# Reviewing substitutions in a minibinder for F420-non-reducing hydrogenase subunit D

The target was a bacterial F420-non-reducing hydrogenase iron-sulfur subunit D domain-containing protein, possibly just one domain of it.

Target sequence: MKFNTVPKLTLFHCLNSFEEPSSPIDGCEVKTVRMACSSMTKDVHLLRAFEAGADAVLVLVCPGKSCRHAEGSLRASKRVDYVKTILDSIGMDGRRLNIFNTTAKDKGAITKIIQNTLLDLQTLGPNPALNHLN

Starting binder, 64 residues: NRMLRYFSELERASARGNREKLREVVEELLKHYSPKEVVKAAREYGNESLIAAFFRGLIEIAAQ

Structure prediction before any mutation:
């Protein structure tokens, strides 16, 4: 499958997990959803992003025990796993959705996560035909 | 066939943009079938728009 334009990524993040760059990221279109705590991202948020045409979705959660929402990262991972099963069942492939612990200061780790996502999309192709859902 | 009746309901709901009905039909489907079974049957029926309608119903369940 070929992209007609660059891949579309949606990133759910907080202030501590990701800092928006001053210039566009080469090779993809990035939409950011900044939250007070990205570990509170719900399954419906993730599903709506794919319905809106995202080719891949990333949930970037800050690490550490100091998060006021104890167990939030675990619950977020369970929600991601559930959405992955839905994506698999409808033929989109759960590899389009991933969650990582990141810090905004570690630009190298975030760059690698995005690069790996773009590599996966070379195999997966664009979001299949969900434009009918609008 | 029960599945085909639900597929007819999905098609009508999708054509009308009726998200509440999509949710209701998908909830009924899931009482009898797994998501994998529904998608397999939709592909065998040869109507890819049924998979999109099914996905939209799943979204509406999650939105409750």

The site spanned target helix residues Val44, Leu47, Arg48, Glu51, Ile86 and Ile90, and the stretch around Leu130. The binder met it mainly through helix 4, with help from helices 2 and 3. All structures and binding effects here are a prediction model's estimates, not measurements.

Each step altered the working design, the best binder so far, and was compared with it.

## 1. Arg19Gly

With Arg19Gly installed, the binder was predicted to be inferior. Arg19, on helix 2, had formed a salt bridge with target Glu51, despite lying near target Arg48. The variant could not be placed reliably, perhaps because glycine removed that bridge and favors helices poorly.

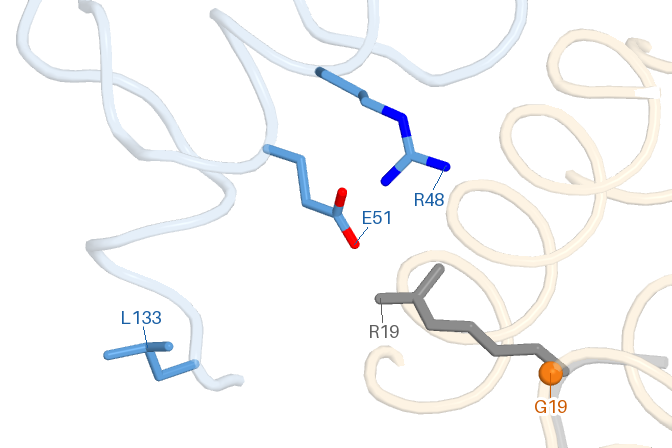
Arg19Gly near target Arg48 and Glu51, with the old side chain gray, the new one orange and target residues blue. Each close-up shows one of several predicted models, with close polar atoms joined by dashes; the text follows the consensus of the predictions, so the two can differ.

## 2. Ala62Val

Versus the working design, Ala62Val was predicted to bind far better. Near the end of helix 4, alanine had touched only target Val44, whereas valine also reached target Leu47. Its extra methyl groups probably filled spare room on this hydrophobic patch. The variant became the working design.

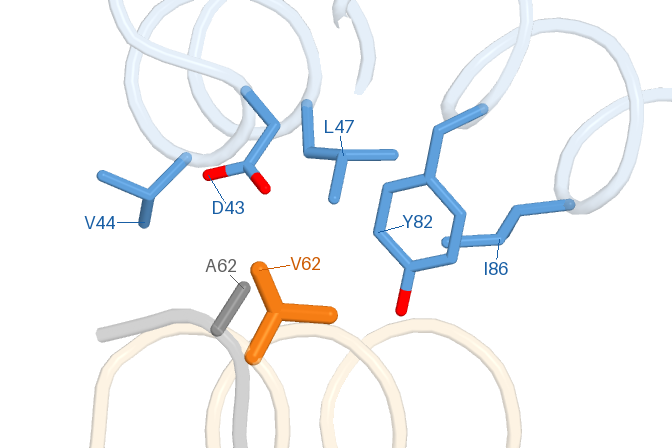
Ala62Val beside target Val44 and Leu47.

## 3. Arg56Trp + Ile59Leu + Glu60Arg

Introduced together, Arg56Trp + Ile59Leu + Glu60Arg severely compromised predicted affinity. On helix 4, Arg56 had paired with target Glu51 and Glu60 with target Arg48, while Ile59 lay against target Leu47, Arg48 and Glu51. No dependable pose emerged. Removing both charge pairs and putting a positive charge near target Arg48 were plausible causes.

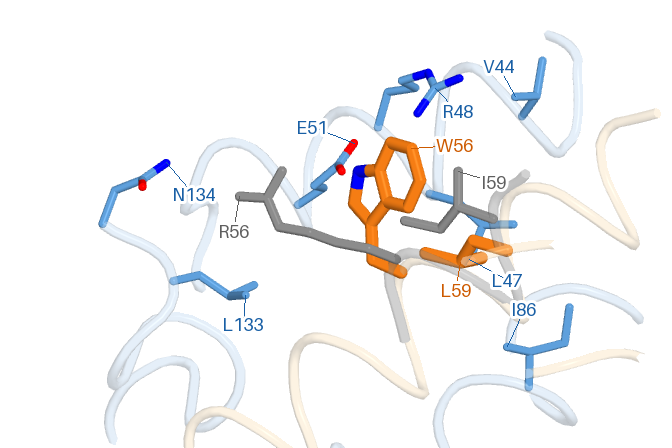
Ile59Leu and Arg56Trp, overlaid on the earlier design's pose, near target Leu47, Arg48 and Glu51.

## 4. Pro35Ser + Arg56Phe + Glu60Asp

Here Pro35Ser + Arg56Phe + Glu60Asp lowered predicted binding. Ser35, on helix 3, kept proline's contact with target Ser89, and Asp60 still paired with target Arg48. Phe56 rested against target Glu51 and Leu130 but could not form arginine's salt bridge, making it the likeliest culprit.

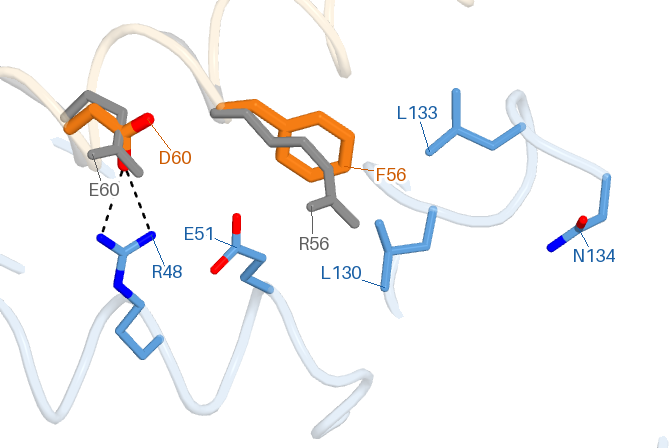
Arg56Phe and Glu60Asp near target Arg48, Glu51 and Leu130.

## 5. Val39Phe + Phe55Trp + Glu60Phe

For Val39Phe + Phe55Trp + Glu60Phe, the prediction was sharply reduced binding. Val39 on helix 3 and Phe55 on helix 4 had both contacted target Ile90, with Phe55 also meeting target Leu47, Phe50, Met92 and Ala129. The variant's position was uncertain. Larger rings may have overcrowded this region, and Phe60 could not form a salt bridge.

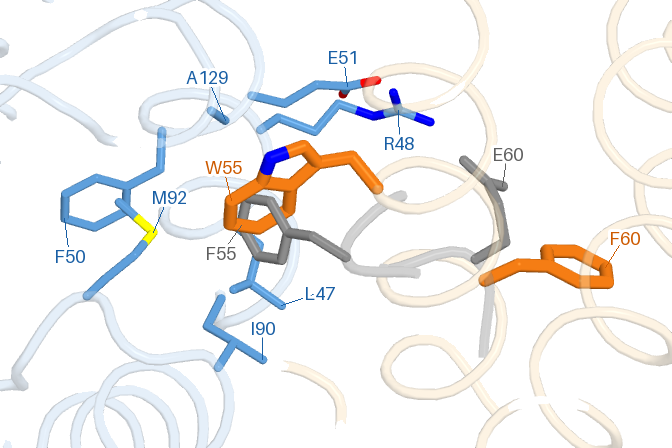
Phe55Trp and Glu60Phe near target Leu47, Arg48, Phe50 and Ile90.

## 6. Lys36Arg + Glu48Pro + Ala52Trp

With Lys36Arg + Glu48Pro + Ala52Trp installed, the binder was predicted to be superior. On helix 4, Ala52 had touched target Ala129 and Leu133, whereas tryptophan spread across target Glu51, Ala129 and Leu130. That broader cover may explain the gain, since Arg36 only grazed target Asp88 and Ser89, and Pro48 made no lasting contact. All three were carried forward.

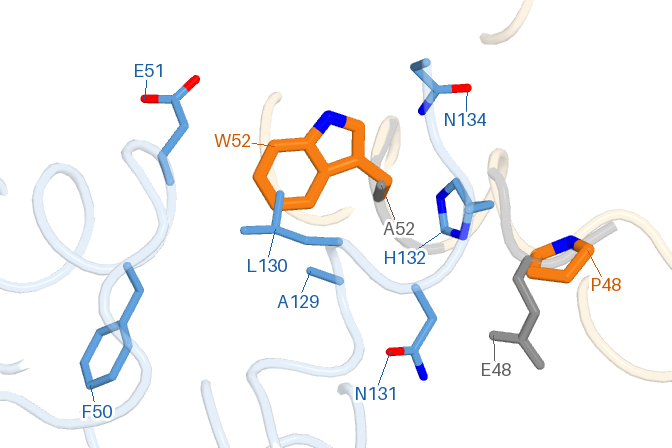
Ala52Trp and Glu48Pro near target Glu51, Ala129, Leu130 and His132.

## 7. Ile59Trp

Versus the working design, Ile59Trp was predicted to bind far worse. Isoleucine had fitted against target Leu47, Arg48 and Glu51, but tryptophan yielded no trustworthy complex. Its rigid double ring was probably too large for the space between the helices.

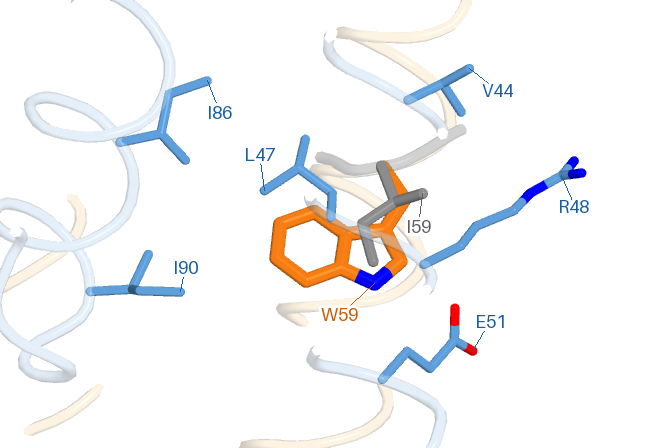
Ile59Trp facing target Leu47, Arg48 and Glu51.

## 8. Ser49Lys + Phe55Tyr + Glu60Ser

Introduced together, Ser49Lys + Phe55Tyr + Glu60Ser greatly weakened modelled affinity. Lys49 touched target His132, as serine had. Tyr55 gained a hydrogen bond to the backbone of target Leu47 but lost target Phe50 and Met92, while Ser60 gave up the bridge to target Arg48. The new bond apparently did not repay those losses.

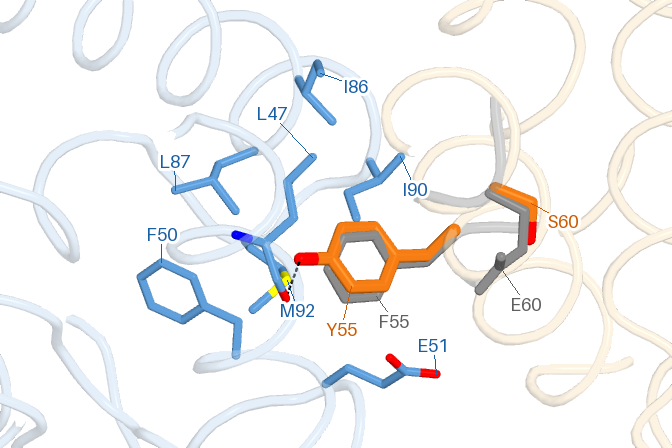
Phe55Tyr and Glu60Ser, with target Leu47, Phe50, Ile90 and Met92.

## 9. Val39Leu + Arg56Glu + Val62Ala

Here Val39Leu + Arg56Glu + Val62Ala lowered predicted binding steeply, leaving no credible pose. Val62 had covered target Asp43, Val44 and Leu47, so alanine undid the change from step 2. Glu56 probably repelled target Glu51, formerly arginine's partner, and Leu39 added bulk beside target Ile90.

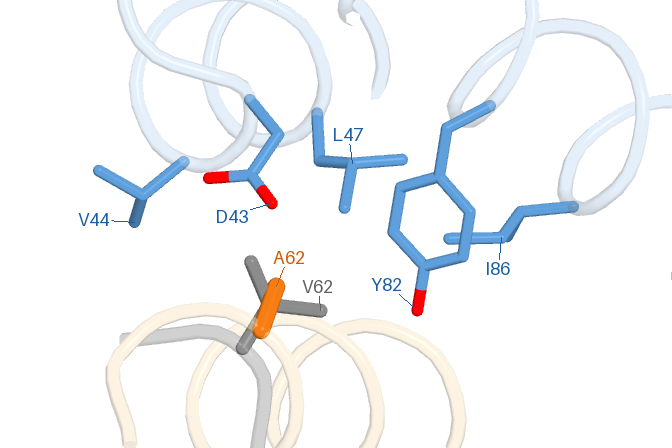
Val62Ala beside target Asp43, Val44 and Leu47.

## 10. Arg19Ile + Leu58Phe + Glu60Pro

For Arg19Ile + Leu58Phe + Glu60Pro, the prediction was reduced binding. Phe58, on helix 4, settled against target Ile86 and Ile90, which leucine had only brushed, and binder Arg36 gained hydrogen bonds to the target backbone. However, Ile19 and Pro60 lost their predecessors' salt bridges, which, with proline's tendency to disrupt helices, probably outweighed those additions.

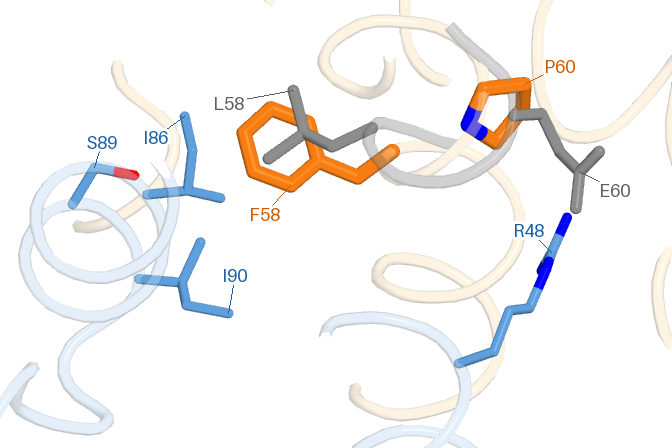
Leu58Phe and Glu60Pro near target Arg48, Ile86 and Ile90.

## 11. Arg19Met + Phe54Trp + Phe55Met

With Arg19Met + Phe54Trp + Phe55Met installed, the binder was predicted to be far inferior. Both phenylalanines had rested on target Ile90, and Arg19 had paired with target Glu51. Without a reliable pose, reshaped aromatic packing and the missing charge both remained possible explanations.

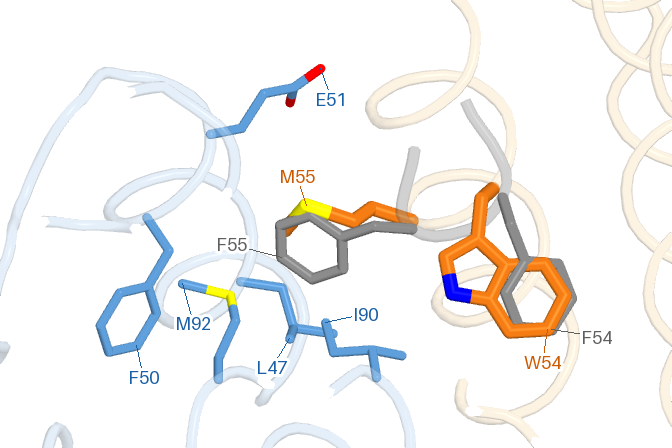
Phe55Met and Phe54Trp near target Phe50, Ile90 and Met92.

## 12. Asn1Ser + Val39Ala + Ile51Phe

Versus the working design, Asn1Ser + Val39Ala + Ile51Phe was predicted to bind better. On helix 4, Ile51 had scarcely reached target Ile90, whereas phenylalanine contacted target Ile90, Met92, Pro128 and Ala129. Ala39 still touched target Ile90 and may have made room for the ring. Residue 1 stayed off the interface. This became the working design.

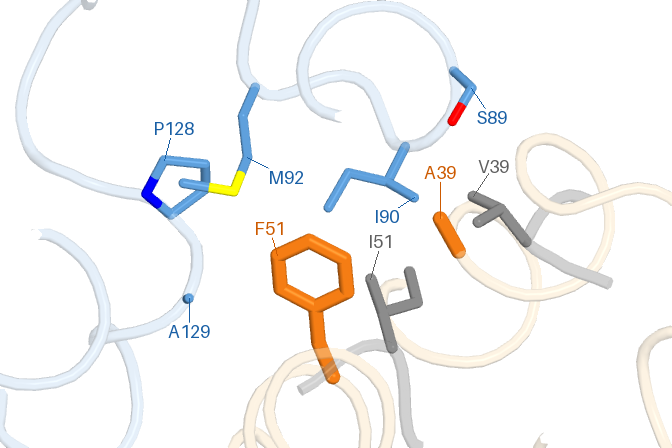
Ile51Phe and Val39Ala near target Ile90, Met92, Pro128 and Ala129.

## 13. Trp52Ser + Phe55Ile + Arg56Ala

Introduced together, Trp52Ser + Phe55Ile + Arg56Ala compromised predicted affinity. Ser52 only skimmed the surface tryptophan had covered. Ile55 kept target Glu51 and Ile90 but lost target Leu47, Phe50, Met92 and Ala129, and Ala56 lost the salt bridge. The smaller side chains seemingly left the interface underfilled.

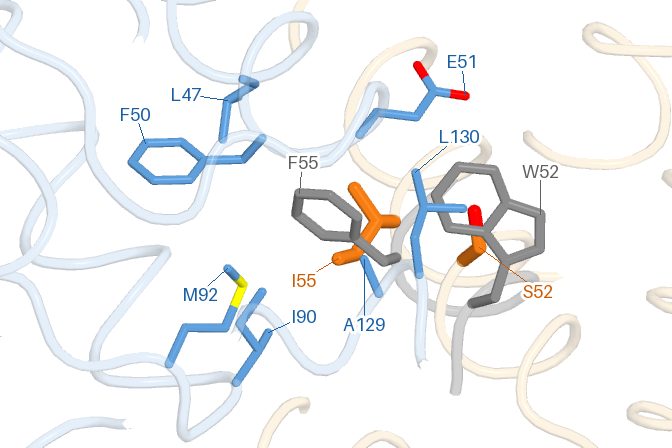
Phe55Ile and Trp52Ser near target Phe50, Glu51, Ile90 and Leu130.

## 14. Arg12Glu + Pro35Leu + Asn47Asp

Here Arg12Glu + Pro35Leu + Asn47Asp raised predicted binding. Leu35 lay against target Ser89 and Ile90, which proline had touched only lightly. Binder Trp52 gained a hydrogen bond to target His132, although some other contacts lapsed. Leucine's reach was a plausible cause, but Glu12 on helix 1 and Asp47 in a loop, neither in steady contact, could have acted indirectly. All three were kept.

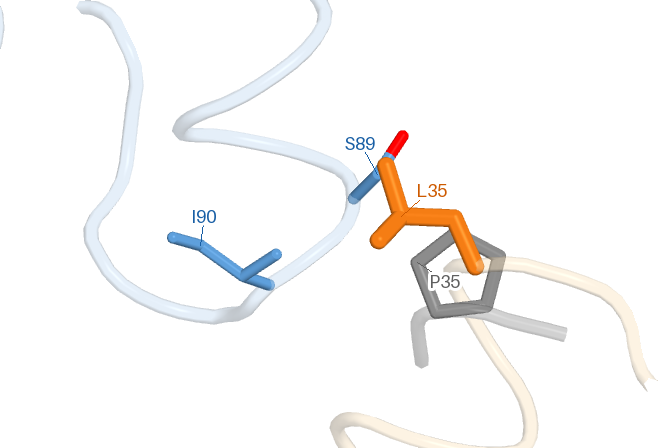
Pro35Leu beside target Ser89 and Ile90.

## 15. Phe51Asn + Ile59Glu + Ala63Pro

For Phe51Asn + Ile59Glu + Ala63Pro, the prediction was greatly reduced binding, with no convincing pose. Phe51 had covered target Ile90 and Ala129, and Ile59 target Leu47, so polar replacements probably suited these nonpolar surfaces poorly. Proline may also have disturbed the helix end, where alanine had grazed target Val44 and Arg48.

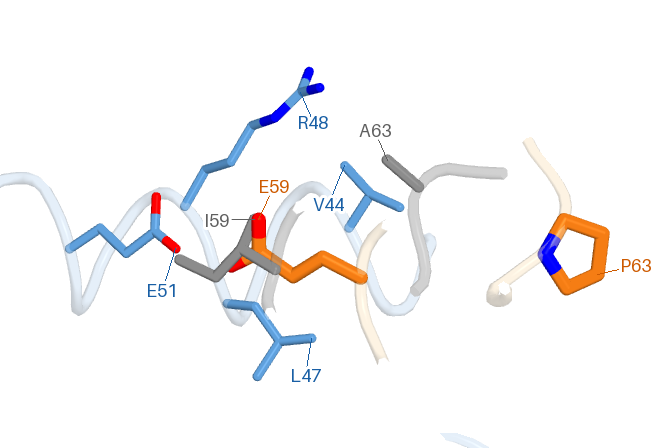
Ile59Glu and Ala63Pro near target Val44, Leu47, Arg48 and Glu51.

## 16. Ala39Arg + Leu58Ile + Glu60Pro

With Ala39Arg + Leu58Ile + Glu60Pro installed, the binder was predicted to be much inferior and could not be positioned with confidence. Ala39 and Leu58 had both touched target Ile90, where a long, charged arginine probably fitted badly. Proline again removed the acid that paired with target Arg48.

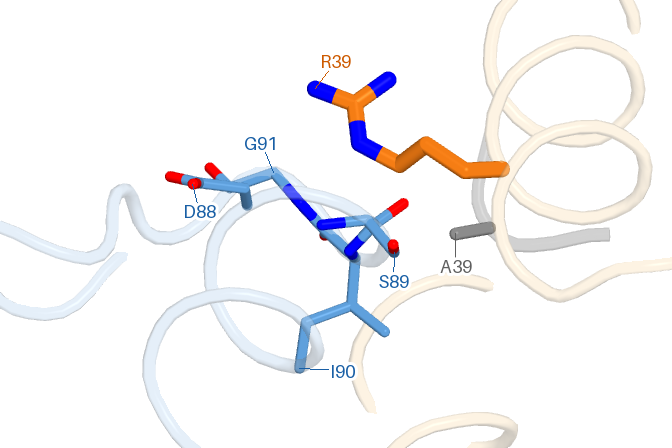
Ala39Arg near target Ser89, Ile90 and Gly91.

## 17. Arg43Phe + Phe55Val + Glu60Asp

Versus the working design, Arg43Phe + Phe55Val + Glu60Asp was predicted to bind far worse, and its pose was uncertain. Arg43, on helix 3, had hydrogen-bonded to the backbone of target Ile90, which a phenyl ring cannot do. Valine was probably too small to replace Phe55, whereas Asp60 had preserved its salt bridge in step 4.

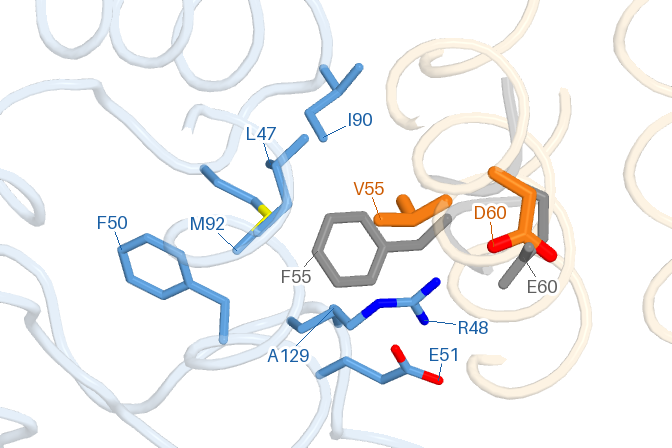
Phe55Val and Glu60Asp, overlaid on the earlier design's pose, near target Arg48, Phe50 and Ile90.

## 18. Ser49Glu + Phe55Leu + Ala63Gln

Introduced together, Ser49Glu + Phe55Leu + Ala63Gln badly compromised computed affinity. Leu55 retained only a faint touch on target Ile90, and Glu49 lost serine's light contact with target His132. Gln63 reached target Val44, but the binder's Arg19 salt bridge and Trp52 hydrogen bond disappeared. Losing the central ring may have unsettled the wider interface.

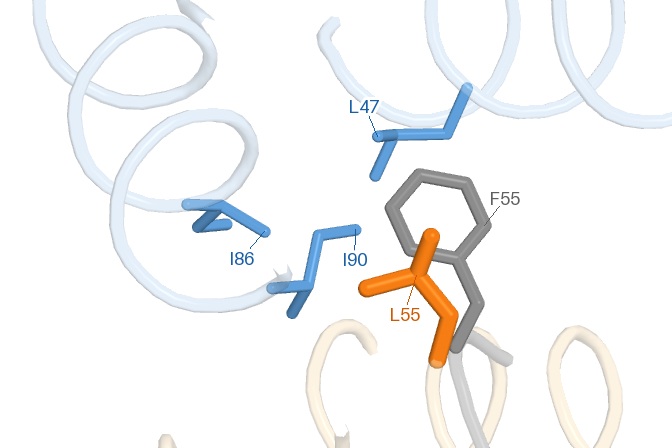
Phe55Leu near target Leu47, Ile86 and Ile90, with the old binder overlaid on the new pose.

## 19. Arg43His

Here Arg43His kept predicted binding about steady. Histidine preserved arginine's hydrogen bond to the backbone of target Ile90, suggesting that a donor was enough here, and binder Phe51 regained target Met92. The working design kept Arg43.

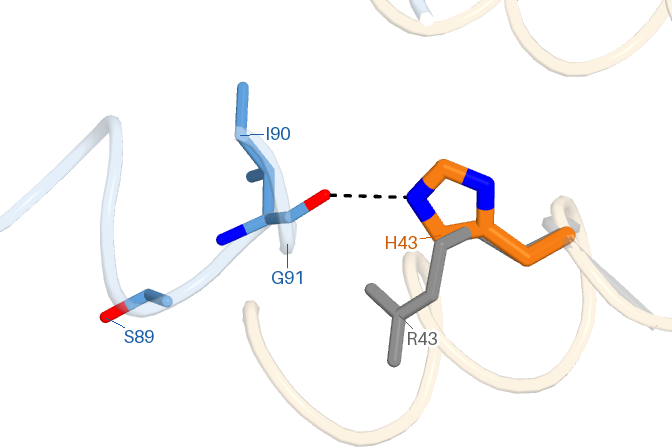
Arg43His beside target Ser89, Ile90 and Gly91.

## The best design

The best design combined steps 2, 6, 12 and 14. It was predicted to bind far better than the start, with a confidently modelled interface.

Final sequence: SRMLRYFSELEEASARGNREKLREVVEELLKHYSLREVAKAAREYGDPSLFWAFFRGLIEIVAQ

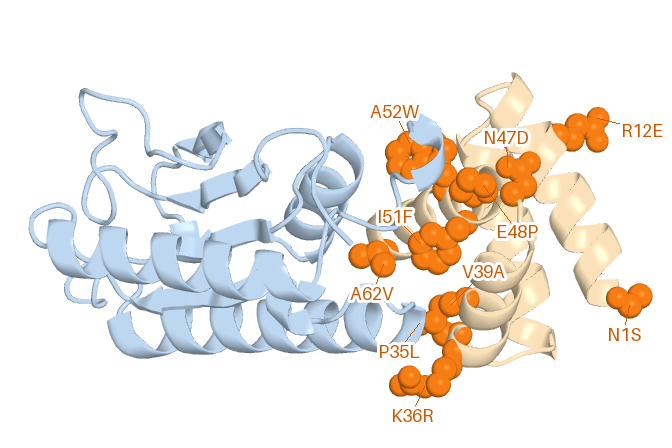
The final complex, with the target pale blue, the binder pale orange and side chains that differ from the start as orange spheres.

## What this target wants

The predictions favored hydrophobic cover around target Ile90, supplied by binder Leu35, Ala39, Phe51, Phe54, Phe55 and Leu58. Every variant replacing Phe55 fared worse, as did every one enlarging binder position 39, though always alongside other substitutions. On either side, the predictions favored a broad ring, binder Trp52, against target Leu130 and His132, and compact branched residues, binder Ile59 and Val62, against target Leu47. Single substitutions supported the latter pair: valine beat alanine at 62, and isoleucine beat tryptophan at 59.

Among polar contacts, the predictions favored binder Arg19 and Arg56 opposite target Glu51, binder Glu60 opposite target Arg48, and a hydrogen-bond donor at binder position 43. They argued against removing or reversing those charges, putting polar residues on the hydrophobic patches, and placing proline late in helix 4.